The target was a YbjN domain-containing protein from Comamonadaceae, possibly a single domain of it, and the starting design was a 72-residue minibinder.

Target sequence: MSILIEEKDVTAVNLAVELEQAVIGHVLDEDKSIYVTEDGWFPFWIRIQESAGYVTFKTYTNFKKSTSHLQRLELCNELNAKNYLVTSCVKDDHLLFDYILNYRDGLLRETFIRSCRQFARNLEKGLELVDPENDFVLPPGKIEPEDEETP

Starting design: GLSSAQQRYLERNEDRRKKLKEQHGFENYDNWWKKKKKDGDDDDDEDYVTEKMTPSQIKDLLFGDEDKKEKK

Co-folded model of the target and the binder:
Amino acid sequence: MSILIEEKDVTAVNLAVELEQAVIGHVLDEDKSIYVTEDGWFPFWIRIQESAGYVTFKTYTNFKKSTSHLQRLELCNELNAKNYLVTSCVKDDHLLFDYILNYRDGLLRETFIRSCRQFARNLEKGLELVDPENDFVLPPGKIEPEDEETP
Amino acid sequence: GLSSAQQRYLERNEDRRKKLKEQHGFENYDNWWKKKKKDGDDDDDEDYVTEKMTPSQIKDLLFGDEDKKEKK
Repeated sequence: MSILIEEKDVTAVNLAVELEQAVIGHVLDEDKSIYVTEDGWFPFWIRIQESAGYVTFKTYTNFKKSTSHLQRLELCNELNAKNYLVTSCVKDDHLLFDYILNYRDGLLRETFIRSCRQFARNLEKGLELVDPENDFVLPPGKIEPEDEETP
Repeated sequence: GLSSAQQRYLERNEDRRKKLKEQHGFENYDNWWKKKKKDGDDDDDEDYVTEKMTPSQIKDLLFGDEDKKEKK
């Protein structure tokens, strides 16, 4: 098995198979987006922009209703200053997160998997750093199936 | 081309996708968090987002501008 995924082989199915082999919870949707739903992770979506040669990672959370637009912008600016690699922006009541891998020269399998773990971790760590008391955004959490242990 | 392992993956994935759509659609972060808080105690809910986005709305929020660039 090759360590490198050649550029032509960076496809939604092949990336989804990489997630399966790494035992990372996910669903590949009909539109070729990959919904990553691993237990304990902030959920996110992966897509491939073939014209640009990008694998894109995106997700969002919501600001609490009590936050002002200035508070939202200030939090987002602080987040971008402290949470490198992951770009954030404010859109209305949403805080968006974005991360990109260029695959024009191929993509190491382990780089893709590590990037999935890093995106999930950096979202959680970044929000904890800038909003440790959850004053401005809803806290990161995990998607619990049906039977949840007490917190 | 698709290997036998890839074809079996796609079959498993199709089952997961159908179950996801029947059960929840795409659960957003807020639905999980709000459900957990209700079990924990009477937290003041005035700060929670009350509007639930559909999977299509979420994808448009996240990817709408990129989809327009790719197709245009």

Every structure and binding outcome here was computed, and none was measured.

The binder's first helix lay against a target helix and strand, with Y9 among target A16, V17, E20, H26 and L28, and R12 and R16 paired with target E20. In the second helix, W32 and W33 met the target's loop around L138 to E144. The fourth helix set I58, L61, L62 and F63 against the target's sheet, around W45, K58 and Y60. This was the first working design.

## Variant 1: positions 2, 12 and 13

L2F + R12Q + N13D, written here as L2->F + R12->Q + N13->D, weakened predicted binding. Glutamine could not keep R12's salt bridge with target E20, and D13 lost the asparagine's hydrogen bond to the backbone of target L28. Aspartate lacks the amide donor, which may explain that loss. Position 2 made no lasting contact either way, and the binder shifted.

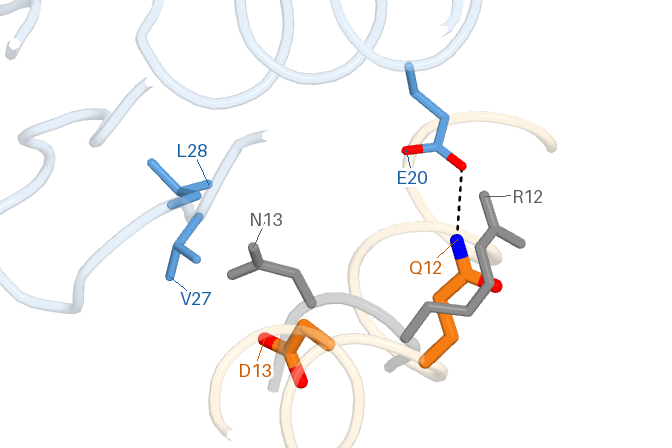
N13->D and R12->Q beside target E20, V27 and L28, with old side chains gray, new ones orange and target residues blue. Here and below, any dashes link polar atoms that lie close in one sampled model; only those that persist from model to model count as bonds in the text.

## Variant 2: positions 16 and 70

R16->F + E70->R scored below the working design. R16 had paired with target E20 and leaned on V27, whereas phenylalanine held neither. E70 had hydrogen-bonded to target S51, but in the altered pose R70 sat near the positive target R47. Both the lost charge pair and the new repulsion could have contributed.

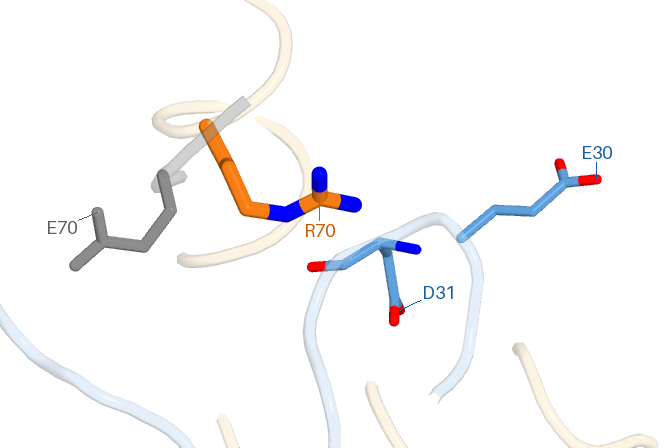
E70->R with target E30 and D31, the old binder laid onto the new pose.

## Variant 3: positions 47 and 62

With D47->Y + L62->D, predicted binding was far weaker. The binder could not be placed reliably, so the new contacts are unknown. D47 had engaged target K64, K65 and S66, while L62 had nestled against target W45, K58 and T59. Burying a carboxylate in place of that leucine would probably be costly, though the tyrosine may share the blame.

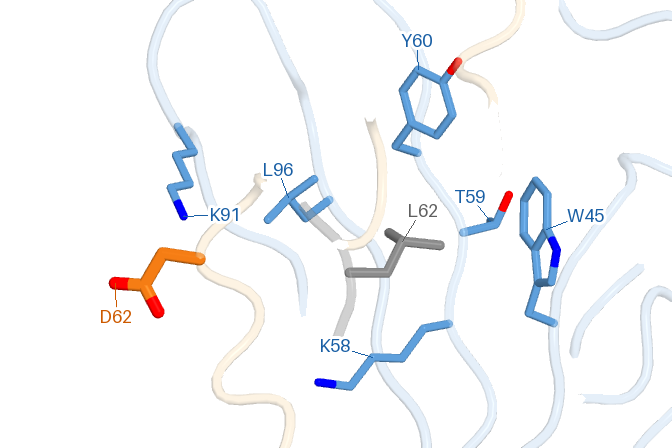
L62->D near target W45, K58, T59 and Y60, the variant laid onto the earlier pose.

## Variant 4: positions 47 and 61

D47->W + L61->Q left predicted binding about the same. As the binder moved, W47 exchanged the aspartate's contacts for packing against target E144 and P145. Q61 only grazed target K91 and H94, where leucine had also reached Y60 and L96. A gain may have offset a loss, and the working design was retained.

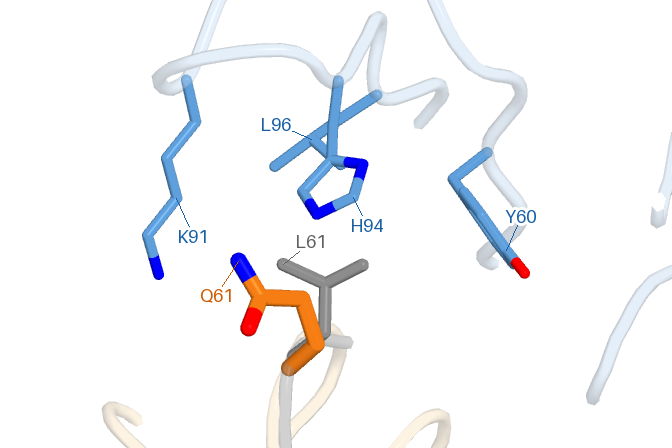
L61->Q with target Y60, K91, H94 and L96.

## Variant 5: positions 28, 29 and 53

N28->Y + Y29->Q + M53->I strengthened predicted binding and became the working design. N28 had lacked a stable partner, but tyrosine lay against target P139, P140 and K142, and prolines offer a good surface for an aromatic ring. Q29 traded the old contact with target F42 for a hydrogen bond to D39. I53 only brushed target Y60, where methionine had packed against Y60 and H94. The binder also resettled, bringing F26 onto target P140 and G141, so the gain belongs to the combination.

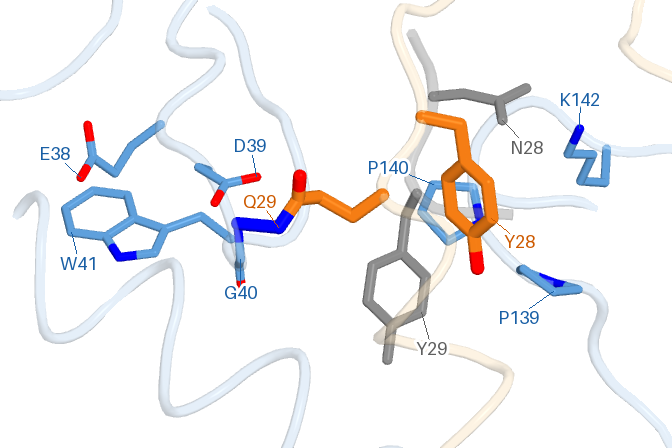
Y29->Q and N28->Y near target D39, P139, P140 and K142, the old binder laid onto the new pose.

## Variant 6: positions 9, 17 and 35

Y9->Q + R17->E + K35->L scored far below the new working design. Glutamine kept none of Y9's packing between the target's helix and strand, nor its hydrogen bond to target H26. R17 had formed a salt bridge with target E30, whereas E17 ended up near the like-charged target E38. Position 35 stayed uninvolved. The repositioned binder also lost contacts at R12 and N13, suggesting that the first helix had come loose.

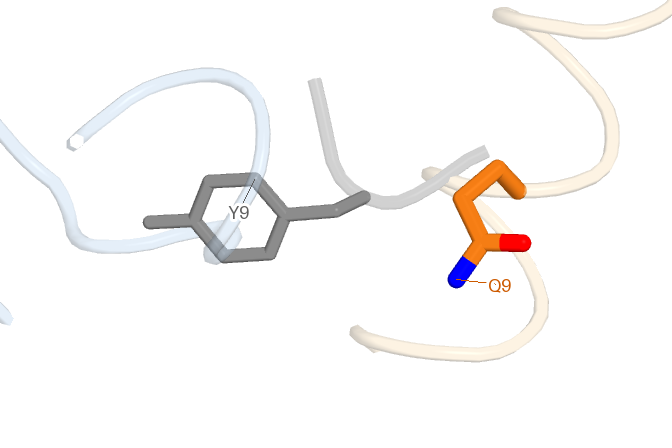
Y9->Q, the old binder laid onto the new pose, with no target residue close enough to draw.

## Variant 7: positions 17 and 59

R17->L + K59->I was expected to hurt badly. L17 still touched target V27 and E30 but could not form a salt bridge. I59 gave up the lysine's pairing with target D29 and D31 and lay against target W45, R47 and K58. Together the edits removed positive charge facing one acidic stretch, a possible cause. The binder also slid, taking F26 off target W45, P140 and G141.

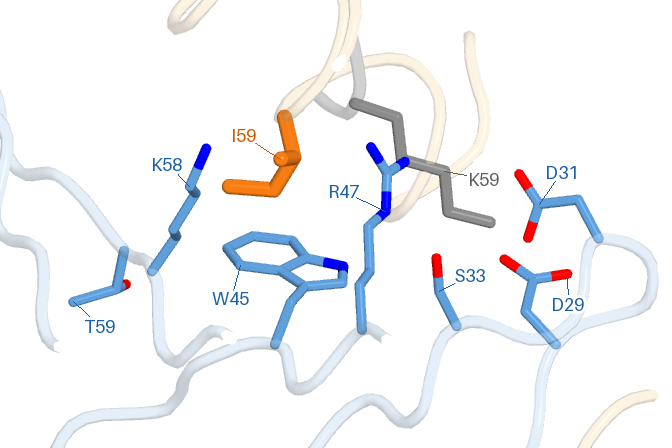
K59->I with target D29, D31, W45, R47 and K58.

## Variant 8: positions 51 and 58

Predicted binding was weaker with E51->M + I58->V. In the working design, E51 hydrogen-bonded to target Y60 and N62. Methionine lost those bonds, although it preserved the packing against target Y60 and I143 and the backbone bond to G141. The smaller V58 still met target W45 and Y60, so the polar loss at 51 was the more visible explanation.

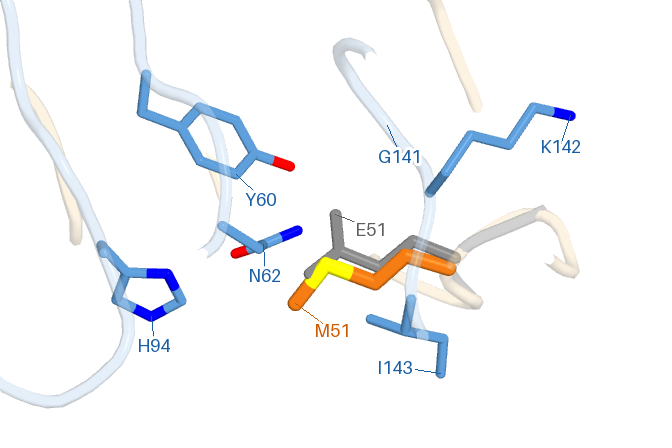
E51->M with target Y60, N62, G141 and I143.

## Variant 9: positions 12, 36 and 46

R12->N + K36->S + E46->Q scored level with the working design and was not adopted. Position 36 remained at the fringe, near target N134, and 46 had no regular partner before or after. N12 lost the salt bridge with target E20. That pairing therefore looked dispensable here, perhaps because R16 could serve the same glutamate.

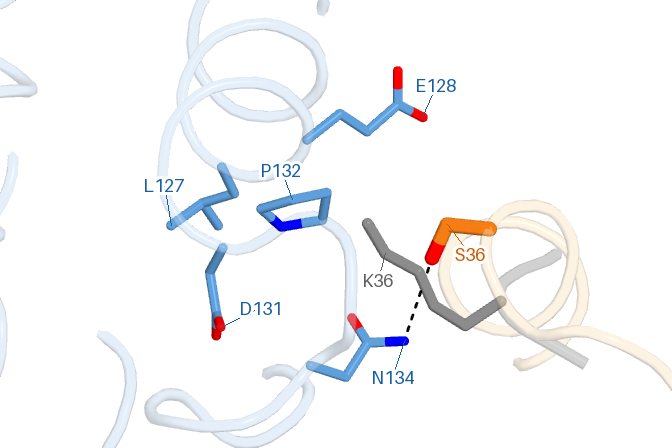
K36->S near target E128, P132 and N134.

## Variant 10: positions 13, 26 and 46

N13->I + F26->Y + E46->H made predicted binding much weaker. Isoleucine could not supply N13's hydrogen bond to the backbone of target L28. F26 had fitted among target P43, W45, P140 and G141, but tyrosine rested on target Y35 instead, possibly because its hydroxyl suited that largely nonpolar site poorly. H46 found no partner, leaving 13 and 26 as the likelier causes.

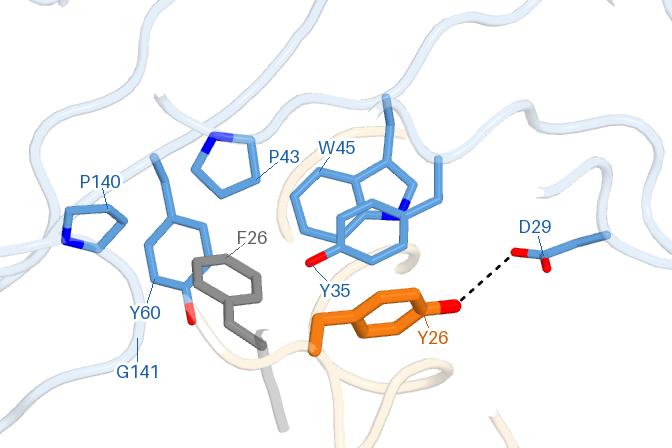
F26->Y with target Y35, P43, W45, P140 and G141.

## Variant 11: positions 5 and 51

A5->R + E51->M was expected to hurt. R5 added only a glancing contact with target Q21. M51 again kept its packing while losing the hydrogen bonds to target Y60 and N62. Seeing the same decline with a different companion edit strengthened the case for a hydrogen-bond acceptor at 51.

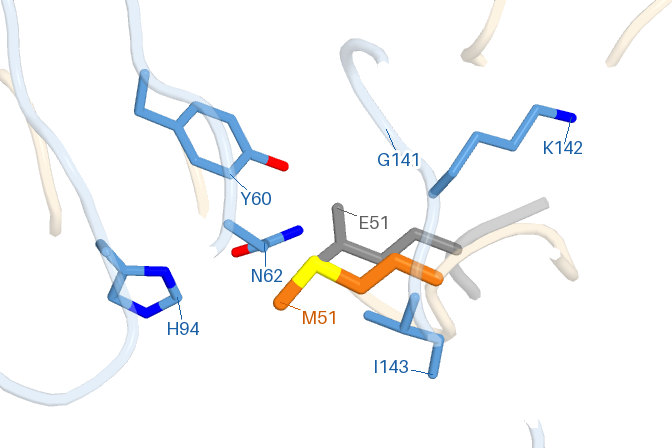
E51->M beside target Y60, N62, G141 and I143.

## Variant 12: positions 26 and 28

F26->H + Y28->H fell far below the working design in score. The original rings had covered target P43, W45 and the stretch from P139 to K142, and neither histidine held a lasting contact. The binder moved, with Y9 and R12 also losing target E20. The smaller, more polar rings probably could not anchor this loop.

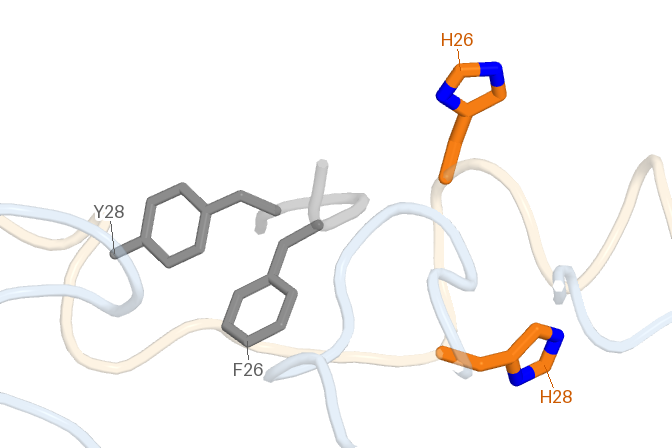
Y28->H and F26->H, the old binder laid onto the new pose, with no target residue near enough to show.

## Variant 13: positions 9 and 16

For Y9->D + R16->Y, predicted binding dropped sharply. No dependable pose emerged, so any explanation rests on the old contacts. Aspartate would remove the ring lying against target A16, V17 and L28 and put negative charge near target E20. Tyrosine at 16 would also remove a salt bridge to that glutamate.

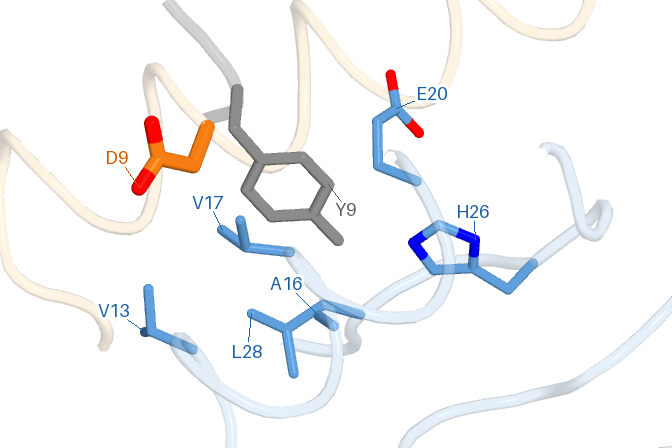
Y9->D near target A16, V17, E20, H26 and L28, the variant laid onto the earlier pose.

## Variant 14: positions 25 and 50

G25->P + T50->I was expected to help, and both edits were carried forward. Glycine had made no consistent contact, whereas P25 lay against target Y35 and hydrogen-bonded to it through the backbone. Proline may also have stiffened the loop. I50 replaced the threonine's hydrogen bond to target K142 with packing against that residue, and Y28 gained target V27 and T37. Neither edit was tested alone.

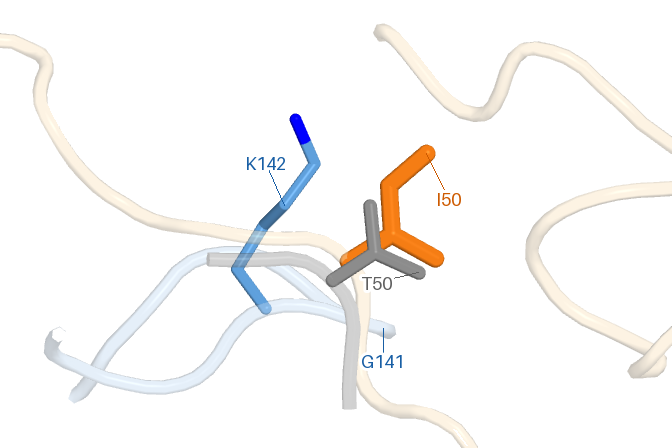
T50->I with target G141 and K142.

## Variant 15: positions 6 and 61

Q6->A + L61->A scored far below the updated working design. A6 lost the hydrogen bond to target N14. A61 was too short to follow leucine onto target Y60, H94 and L96, and merely skimmed K91. Since glutamine at 61 had been tolerated in variant 4, the cost may reflect lost bulk there, the change at 6, or both.

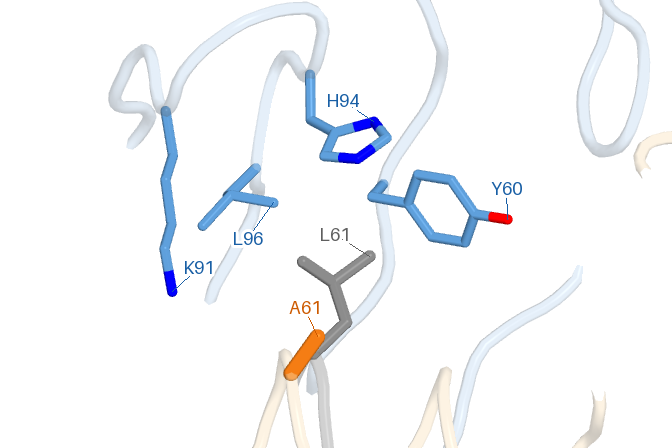
L61->A with target Y60, K91, H94 and L96.

## Variant 16: positions 49, 61 and 63

Predicted binding was far weaker with V49->I + L61->M + F63->M. I49 kept the valine's backbone bond and packing with target I143 and added P145. M61 retained target Y60 and H94 but lost L96, while M63 retained target R47 and K58 but lost W45. Flexible methionines may have fitted the sheet less snugly, although these modest contact changes do not fully explain so large a drop.

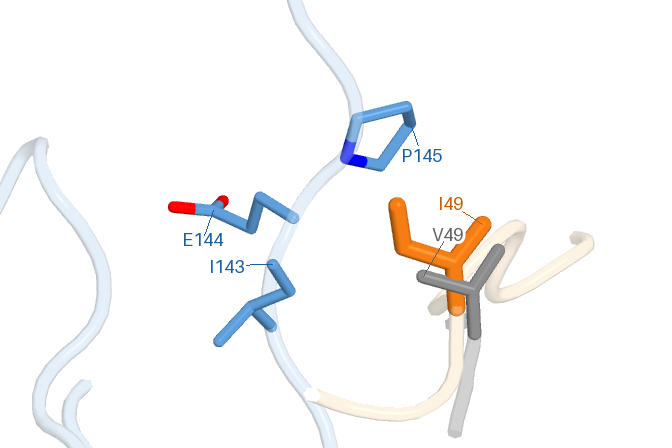
V49->I with target I143, E144 and P145.

## Variant 17: positions 9, 51 and 61

Y9->R + E51->K + L61->V was expected to hurt severely. The binder's placement was too uncertain to read contacts from. The edits removed the ring beside target H26 and L28, replaced the acceptor for target Y60 and N62 with a positive donor, and shortened the side chain facing target H94. Their separate costs are unknown.

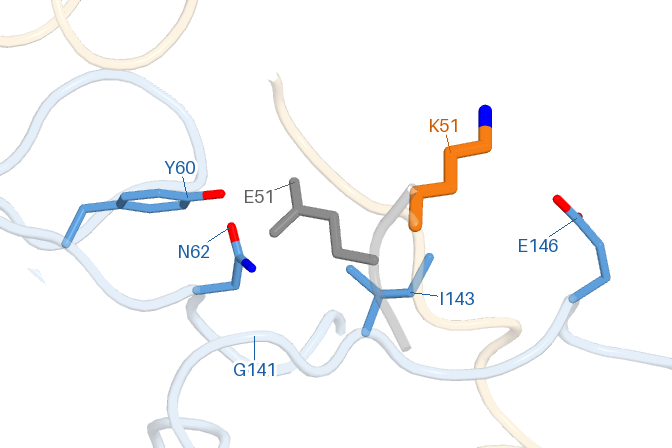
E51->K near target Y60, N62, G141 and I143, the variant laid onto the earlier pose.

## Variant 18: positions 55 and 59

P55->N + K59->I scored above the working design and replaced it. Proline had hardly reached target D29, whereas N55 hydrogen-bonded to target D29 and W45. I59 surrendered the salt bridges with target D29 and D31 to lie against target S33, W45 and R47. The same isoleucine had appeared in the much poorer variant 7, so context evidently mattered. Here R17 was intact, and N55 may have taken over as the polar partner of target D29.

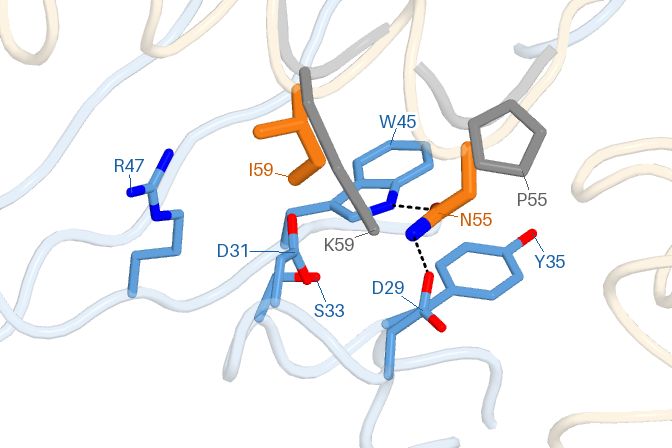
K59->I and P55->N with target D29, D31, S33, W45 and R47.

## The resulting design

Variant 18 was the best overall, with a confidently modelled interface and far stronger predicted binding than the start. It carried G25->P + N28->Y + Y29->Q + T50->I + M53->I + P55->N + K59->I.

Final design: GLSSAQQRYLERNEDRRKKLKEQHPFEYQDNWWKKKKKDGDDDDDEDYVIEKITNSQIIDLLFGDEDKKEKK

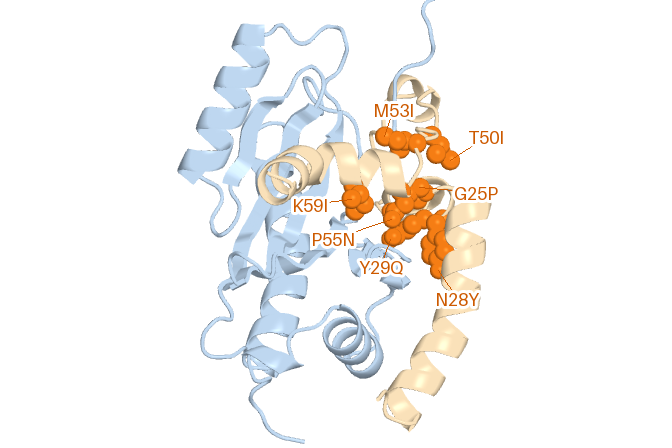
The whole final complex, with the target pale blue, the binder pale orange and side chains that differ from the start as orange spheres.

## What the target wants

Because edits always came in groups, these preferences are inferences. On the binder's first helix, the predictions favor tyrosine at 9 against target H26 and L28, asparagine at 13 for the L28 backbone, and arginines at 16 and 17 facing target E20 and E30. R12 appeared more negotiable.

In the binder's loops, they favor proline at 25 against target Y35, phenylalanine at 26 against target W45, tyrosine at 28 and glutamine at 29 near target T37, and glutamate at 51 for target Y60 and N62. W32 and W33 also covered target loops but were never varied.

On the fourth helix, they favor hydrophobic I58, L61, L62 and F63 over the target's sheet around W45 and Y60, with isoleucine at 59 when accompanied by asparagine at 55.

The predictions argue against acidic residues at binder positions 9, 13, 17 and 62, more polar rings at 26, histidine at 28, small side chains at 61, and methionine at 51 or 63.